The target is a DUF2190 domain-containing protein from Bacillota. Its binding site is made mostly of loops, with a few strand residues, and combines a basic N-terminal segment, a stretch rich in glycine and alanine, and several aspartates.

Target sequence: MARRLVLKGSLNGTDQILREFPVGDSQNIKRGDIVVLTSNKAVIAADAAAAGTVLGVSDTDIVTTTATAADVIKVDINPASIYRAAYIGAATPAIGNKYDMGGAAYQFDADDTTGGWIQVVGNVDTAAKEADIILTNRVFGIA

The starting design is a helical minibinder of 81 residues: SERERFLRAGEEALRRMQNLIDQIEDPEKKAKAERLLRRIRAYLEEMDYEEFIDALYMLLQMVPEGFKRDFFAIIMEFMAS

This is the structural model for those sequences.
Amino acid sequence: MARRLVLKGSLNGTDQILREFPVGDSQNIKRGDIVVLTSNKAVIAADAAAAGTVLGVSDTDIVTTTATAADVIKVDINPASIYRAAYIGAATPAIGNKYDMGGAAYQFDADDTTGGWIQVVGNVDTAAKEADIILTNRVFGIA
Amino acid sequence: SERERFLRAGEEALRRMQNLIDQIEDPEKKAKAERLLRRIRAYLEEMDYEEFIDALYMLLQMVPEGFKRDFFAIIMEFMAS
Repeated sequence: MARRLVLKGSLNGTDQILREFPVGDSQNIKRGDIVVLTSNKAVIAADAAAAGTVLGVSDTDIVTTTATAADVIKVDINPASIYRAAYIGAATPAIGNKYDMGGAAYQFDADDTTGGWIQVVGNVDTAAKEADIILTNRVFGIA
Repeated sequence: SERERFLRAGEEALRRMQNLIDQIEDPEKKAKAERLLRRIRAYLEEMDYEEFIDALYMLLQMVPEGFKRDFFAIIMEFMAS
């Protein structure tokens, strides 16, 4: 069963900030998936997300083939939002380390720090293989 | 059975995707796609249907632009099967 991201709190006590974005073609996005901005549209995140591209976590489900103006999602763009994420790999995640994405846009690979952008902030559970994280390489910074 | 249908259709999709990945010229992009495909195969073998689909869409996102139409067609044919 897919363990998509779940909001747990924030670094600074603020609430999630939901903003609407048009969705790209050929997408299958669910609430709790990480999305990036590509050519002014939200698309599912992939490995080694570049600096300045990470929008945040989708709050909406959508499937597109050829996207239209009606195909939009709401994204939590608050860079302080803390999410609970599952991970893969044999290593124990270290607090403060940045990891690259695992096999889907809701998990990180604890064995892969190359191009890492998913940062562990605490509550590492090696039995359940999950931890609290924040997303870096954000489009929108903290004011 | 439902298990047998998923395995058969999934194996065919992965075979077709491997054939496309073999044509990728950029060795770094090719290696990344092959790494993800190995993870996708594990989802198939573990009967992790939702994770399998999610990872197919991630693979679609990471392949070069010229391959995207063909990868998407494989996904759609799998979903229809």

All structures and changes in binding described here are computed, and none has been measured. Each round makes one or more substitutions in the parent, meaning the best design so far, and is judged against it.

In the starting model, helix 3 of the binder supplies most of the interface. Its Glu50 and Asp54 form salt bridges with target Arg4, Tyr57 lies along target Ser26 to Asn28, and Met58 and Gln61 cover a largely nonpolar surface that includes target Val43, Ile44, Ala46 and Met101. Helices 2 and 4 add flanking contacts.

In round 1, the binder with A55S is predicted to underperform the parent by a wide margin. Ala55, in helix 3, only grazes target Gly103, and with serine there the binder cannot be placed on the target with confidence. A hydroxyl may be costly to bury beside this loop, or serine may weaken the helix, but so light a contact does not explain the size of the loss.

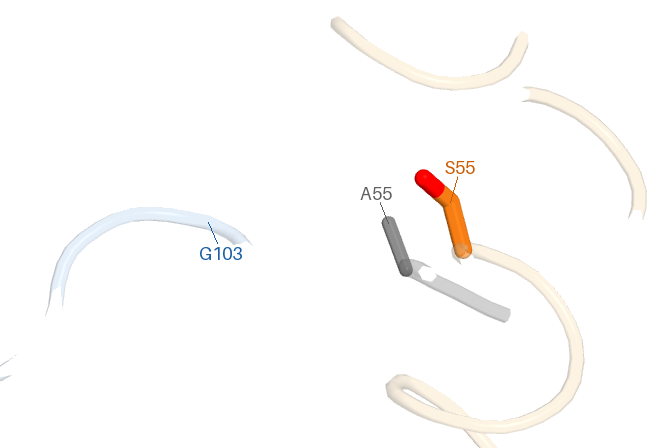
A55S beside target Gly103, with the old side chain in gray, the new one in orange and the target in blue. In every panel, a dashed line is a polar contact in that particular model; the description keeps to bonds found in a majority of the models.

Round 2 tests Q61D, and the computed verdict is strongly detrimental. Gln61 of helix 3 hydrogen bonds to target Gln27 and rests against Val43 and Ile44, whereas the variant yields no reliable complex. Aspartate is shorter and charged, so it probably suits these nonpolar neighbours poorly.

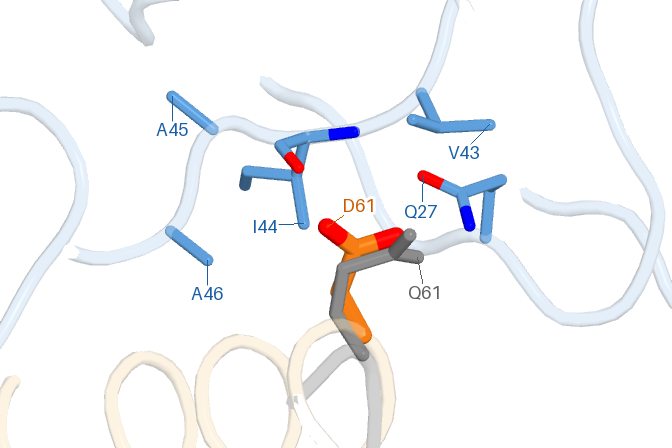
Q61D with target Gln27 and Val43 to Ala46.

The R35M substitution of round 3 sharply reduces predicted affinity for the target. Neither side chain at this helix 2 position holds a steady contact with the target. Elsewhere, binder Leu36 loses its packing against target Gly103, while binder Asp54 gains a salt bridge to target Lys30. These indirect shifts offer no clear explanation.

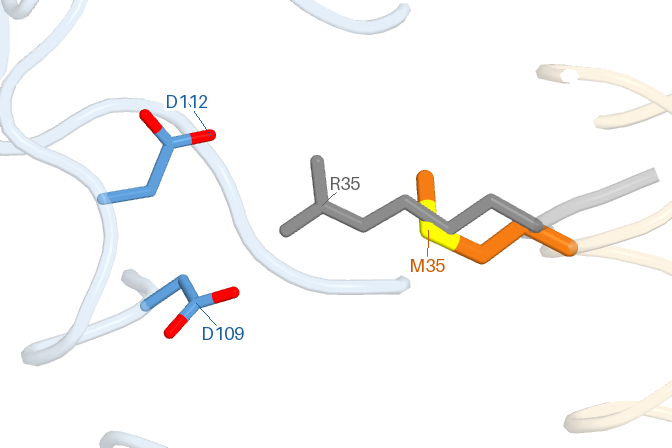
R35M with target Asp109 and Asp112.

Round 4 combines R35M, D48E and E50Q, and modelled binding deteriorates relative to the parent. Met35 again finds no stable partner, and loop residue 48 just brushes target Met1 before and after. Gln50 stays against target Ala2 but, being neutral, gives up the salt bridge to Arg4. R35M is already harmful alone in this parent, so the loss cannot be assigned to that bridge. The starting design remains the parent.

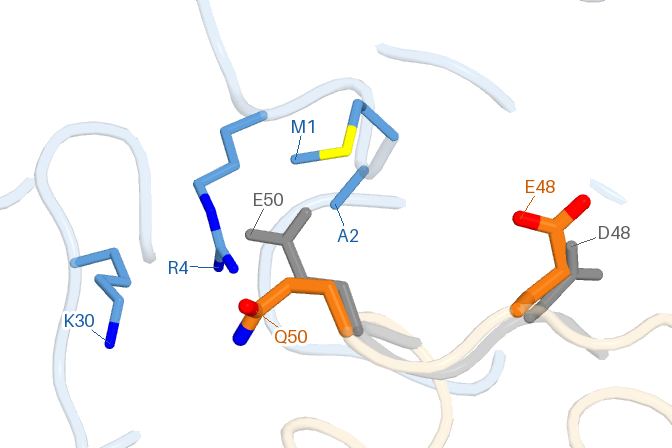
E50Q and D48E with target Met1, Ala2, Arg4 and Lys30.

In round 5, the binder with E51L is predicted to outbind the parent. Glu51 of helix 3 lies against target Met1 and Ala2 and hydrogen bonds to their backbone. Leucine instead packs against target Tyr106, whose ring plausibly makes a better anchor than a chain terminus. Binder Arg39 also gains packing and a backbone hydrogen bond at target Gly102, and binder Asp48 pairs with target Arg3, although binder Glu50 leaves target Ala2. E51L is carried forward.

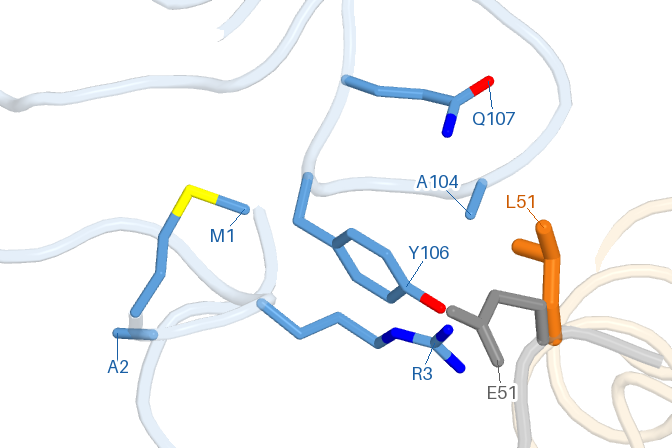
E51L with target Met1 to Arg3, Ala104, Tyr106 and Gln107.

Round 6 examines L51D, which the prediction finds severely detrimental. The parent's leucine covers target Tyr106, and with aspartate no dependable binding arrangement emerges. A short carboxylate is presumably a poor replacement for hydrocarbon against an aromatic ring.

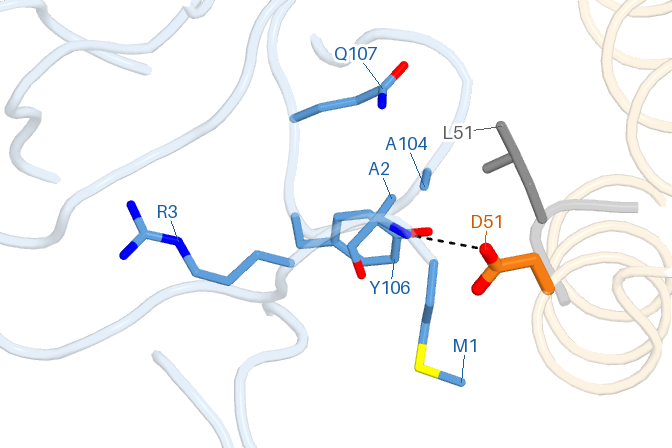
L51D with target Met1 to Arg3, Ala104, Tyr106 and Gln107.

The Q61I substitution of round 7 greatly lowers expected affinity. The model no longer settles on a placement for the binder. Isoleucine could in principle suit target Val43 and Ile44, but it cannot reproduce the glutamine's hydrogen bond to Gln27, and its branched bulk may fit badly in this parent.

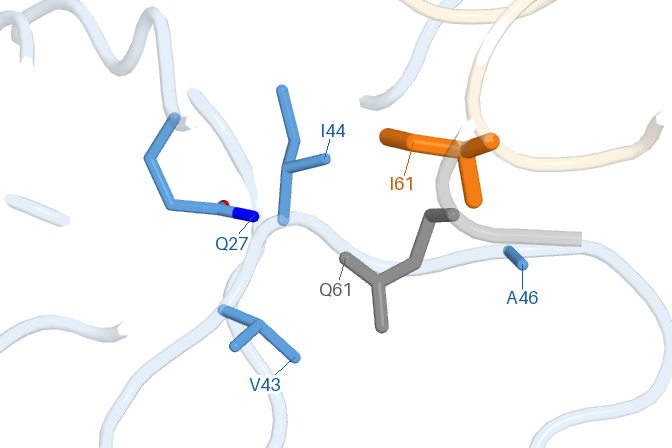
Q61I with target Gln27, Val43, Ile44 and Ala46.

With F72Y in round 8, computed binding holds steady. Either ring at this helix 4 position lies against target Ser26 and Thr65, and tyrosine adds a hydrogen bond to Thr65. That bond may do no more than repay the cost of displacing water. The parent keeps Phe72.

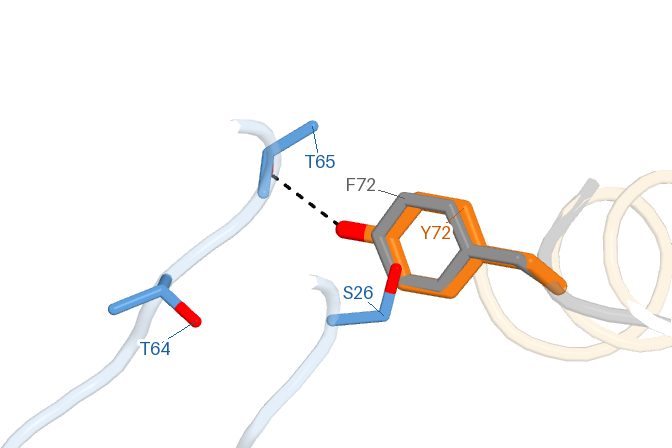
F72Y with target Ser26, Thr64 and Thr65.

In round 9, the binder with Q61Y falls far short of the parent in predicted binding. Tyrosine retains a hydrogen bond to target Gln27 and contact with Ile44, loses Val43, and spreads over Ser26 and Gln27, bonding to the Ser26 backbone. Meanwhile, binder Arg39 loses its hold on target Gly102, and binder Met62 comes away from target Ala46. The large ring may gain its local contacts by displacing other parts of the interface.

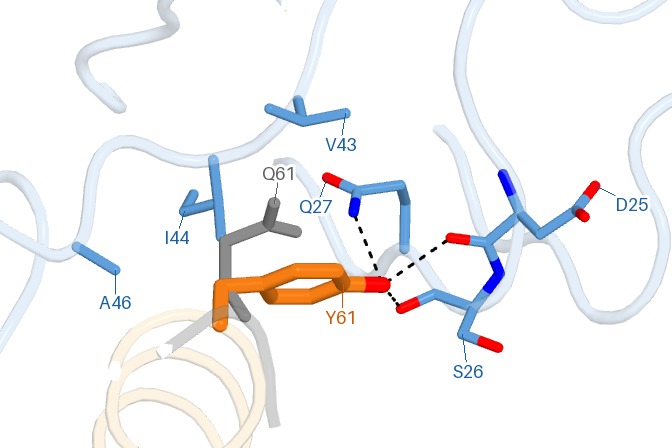
Q61Y with target Asp25 to Gln27, Val43, Ile44 and Ala46.

Round 10 introduces K32R, Y43F and E46M, all in helix 2, and the computed verdict is beneficial. In this parent Lys32 only skims target Asp47 and Ala48, whereas Arg32 forms a salt bridge with Asp47 and hydrogen bonds to its backbone, as a guanidinium group is well shaped to do. Phe43 rests on target Gly103 just as the tyrosine does, and residue 46 has no persistent target contact in either form. Binder Arg39 gains a hydrogen bond to the backbone of target Met101. Arg32 shows the clearest new interactions, but no variant separates its effect from the others. All three substitutions pass into the new parent.

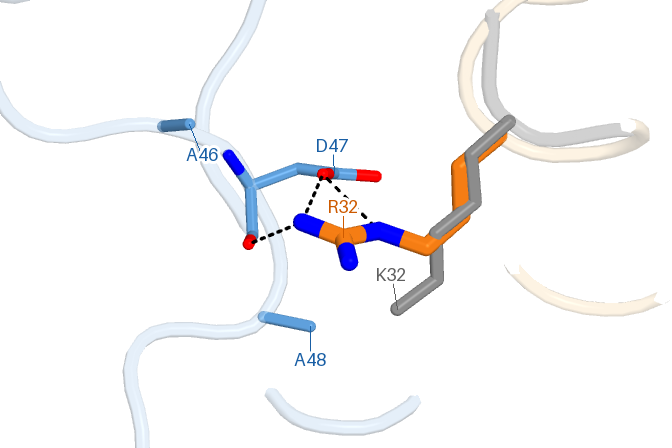
K32R with target Ala46, Asp47 and Ala48.

Together, the R39Y, E50R and F72W substitutions of round 11 greatly reduce predicted affinity, leaving no trustworthy model of the complex. In the parent, Arg39 lies against target Ile88 and Gly102, bonds to the backbone of Met101 and Gly102, and pairs with Asp109, a network that tyrosine is unlikely to reproduce. E50R puts a positive charge where glutamate pairs with target Arg3 and Arg4, and F72W enlarges the ring against Ser26 and Thr65. Any of these could contribute to the loss.

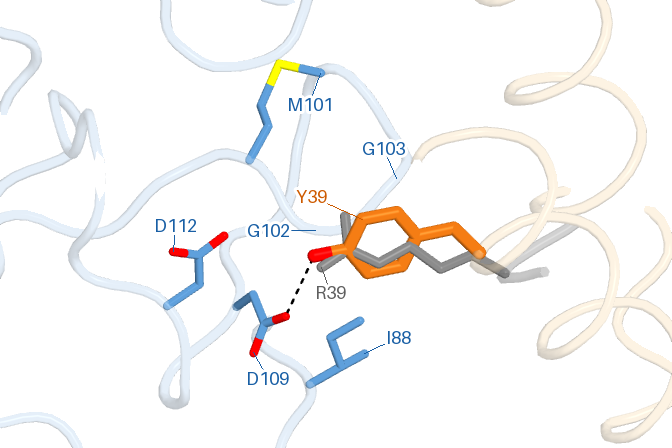
R39Y with target Ile88, Met101 to Gly103, Asp109 and Asp112.

With L51Q in round 12, modelled binding weakens relative to the parent. Glutamine trades the packing against target Tyr106 for a hydrogen bond to Gln107. Taken with the glutamate and aspartate results, this suggests that nonpolar contact is worth more here than a polar bond, and Leu51 stays.

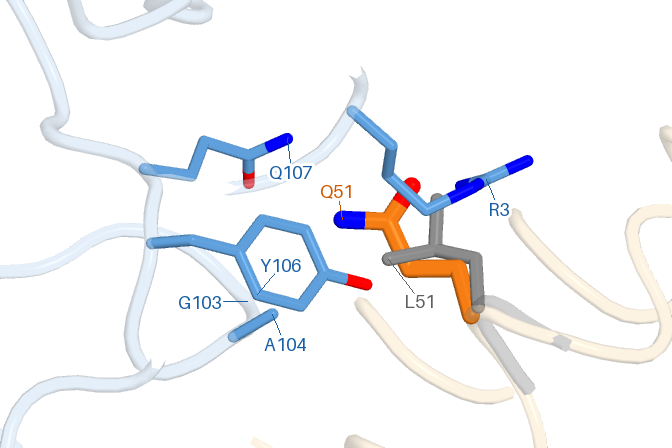
L51Q with target Arg3, Gly103, Ala104, Tyr106 and Gln107.

In round 13, the binder with M58V is expected to bind more tightly than the parent. Met58 of helix 3 reaches target Ala46, Met101 and Gly103 to Ala105. Valine keeps only Ala46 and Met101, and binder Met62 also loses its contact with target Ala46, so the contacts alone do not account for the gain. A compact side chain may let the helix seat more comfortably, or lose less freedom on binding. M58V joins the parent.

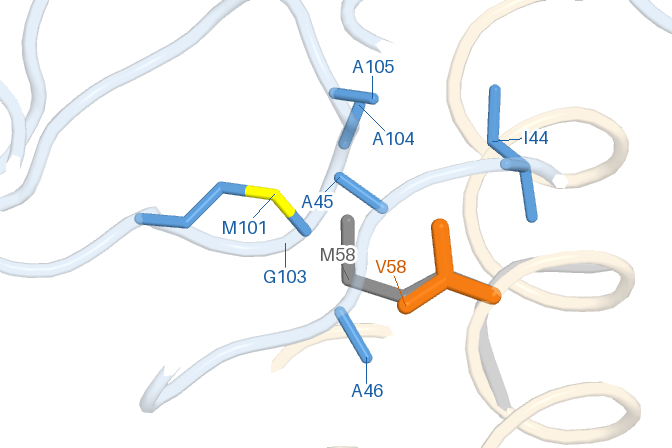
M58V with target Ile44 to Ala46, Met101 and Gly103 to Ala105.

Round 14 tests R35L, and the predicted effect is inconsequential. In the current parent, Arg35 forms salt bridges with target Asp109 and Asp112, while leucine makes no lasting contact. The salt bridge from binder Arg32 to target Asp47 and the bond from binder Arg39 to the Gly102 backbone also disappear. These polar interactions seem to add little on balance. The result also argues against a simple need for charge at position 35, leaving the R35M loss in the starting design unexplained. Arg35 is retained.

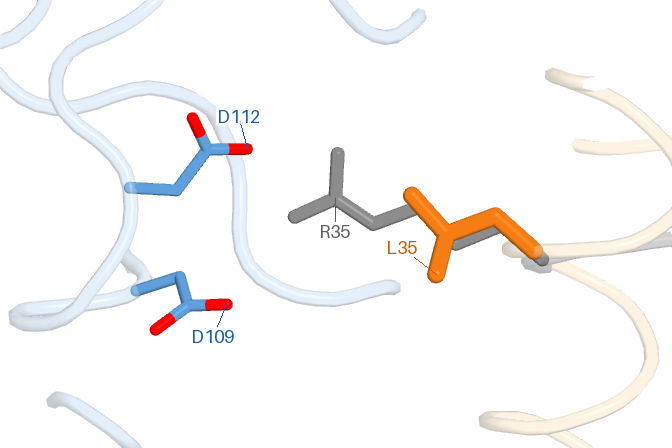
R35L with target Asp109 and Asp112.

The R35K substitution of round 15 is neutral with respect to computed affinity. Lysine keeps the salt bridge to target Asp112 and loses the one to Asp109, which again suggests that this pairing contributes little. The parent is unchanged.

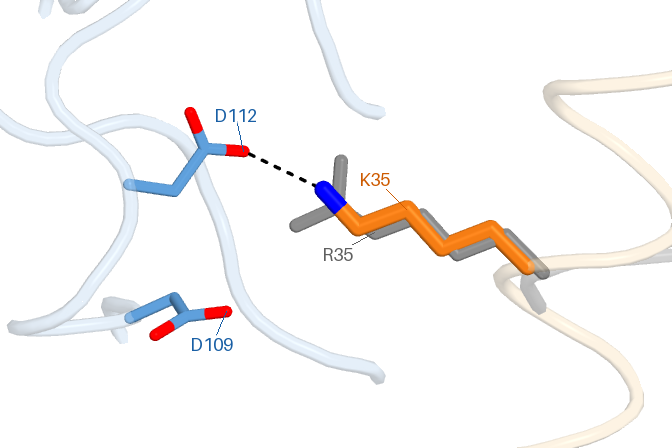
R35K with target Asp109 and Asp112.

With Q61T in round 16, predicted binding stays level with the parent. Threonine gives up the glutamine's hydrogen bond and packing, making only glancing contact with target Gln27, Ile44 and Ala46, while binder Val58 now reaches Ile44. Being small, polar and uncharged may spare it the penalties seen with aspartate, isoleucine and tyrosine. Those were tested alongside Met58, however, so the tolerance could also depend on the newer parent. Gln61 is kept.

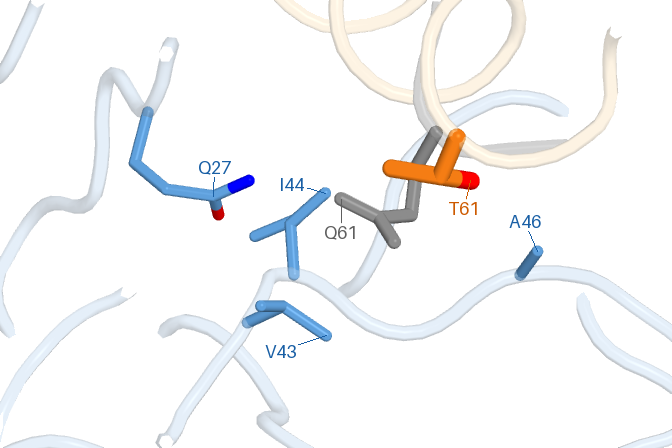
Q61T with target Gln27, Val43, Ile44 and Ala46.

In round 17, the binder with E50T matches the parent in modelled binding. Threonine still lies against target Arg3 but forms no salt bridge with Arg3 or Arg4. Binder Asp48 and Asp54 also pair with those arginines, which may make the charge of Glu50 redundant. The substitution is not adopted.

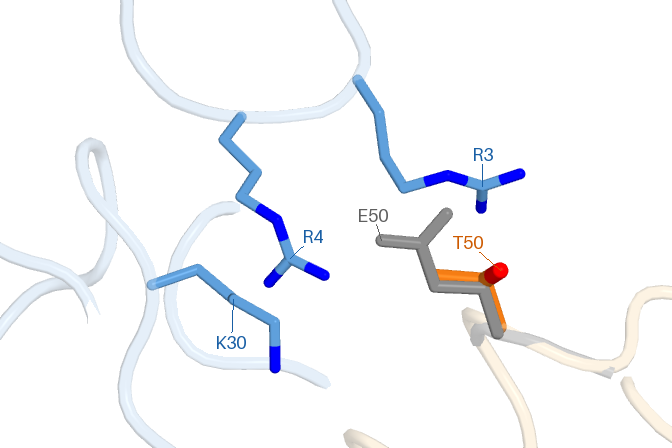
E50T with target Arg3, Arg4 and Lys30.

Round 18 examines I53V, and the computed verdict is no appreciable change. Both side chains at this helix 3 position scarcely reach target Asn28, so removing a methyl group probably leaves the interface much as it is. Ile53 remains.

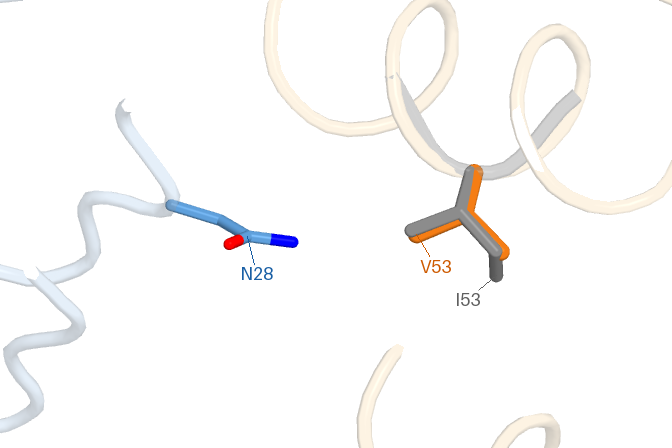
I53V with target Asn28.

The best design overall is the parent from round 13, which carries K32R, Y43F, E46M, E51L and M58V. It is predicted to bind far better than the starting design, and its interface is modelled with confidence.

Final sequence: SERERFLRAGEEALRRMQNLIDQIEDPEKKARAERLLRRIRAFLEMMDYELFIDALYVLLQMVPEGFKRDFFAIIMEFMAS

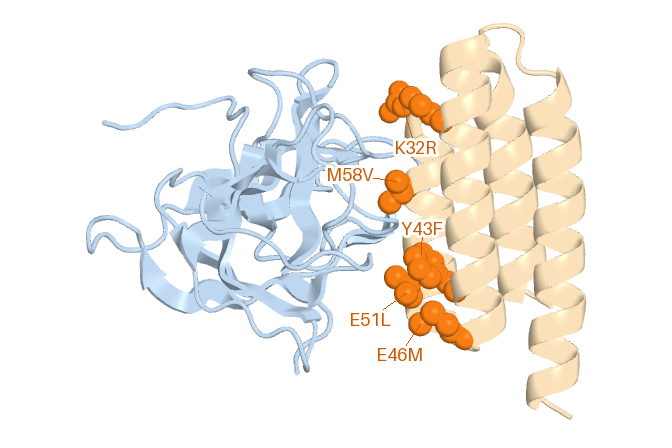
The final complex, with the target in pale blue, the binder in pale orange and the side chains that differ from the start as orange spheres.

For this target, the predictions favor a central helix with modestly sized nonpolar side chains: leucine at binder position 51 against target Tyr106, and valine over methionine at 58 against Ala46 and Met101. At position 61, beside target Gln27 and Ile44, they favor an uncharged polar residue, either glutamine or, in the final background, threonine. Binder Asp54 engages target Arg4 and Tyr106, binder Asp48 pairs with Arg3, and binder Tyr57 covers Ser26 to Asn28, although none of these is tested alone. At position 72, phenylalanine and tyrosine serve about equally against target Ser26 and Thr65.

On helix 2, the favored design presents Arg32 to target Asp47, Arg39 to target Asp109 and the backbone of Met101 and Gly102, and Leu36 and Phe43 to target Gly103. The support for these comes from modelled contacts and combined substitutions only. Binder positions 35, 50 and 53 tolerate the single substitutions tried in the final background, even where salt bridges are lost. The predictions disfavor serine at 55, acidic residues or glutamine at 51, and aspartate, isoleucine or tyrosine at 61, as well as methionine at 35 in the starting background and the combination of R39Y, E50R and F72W.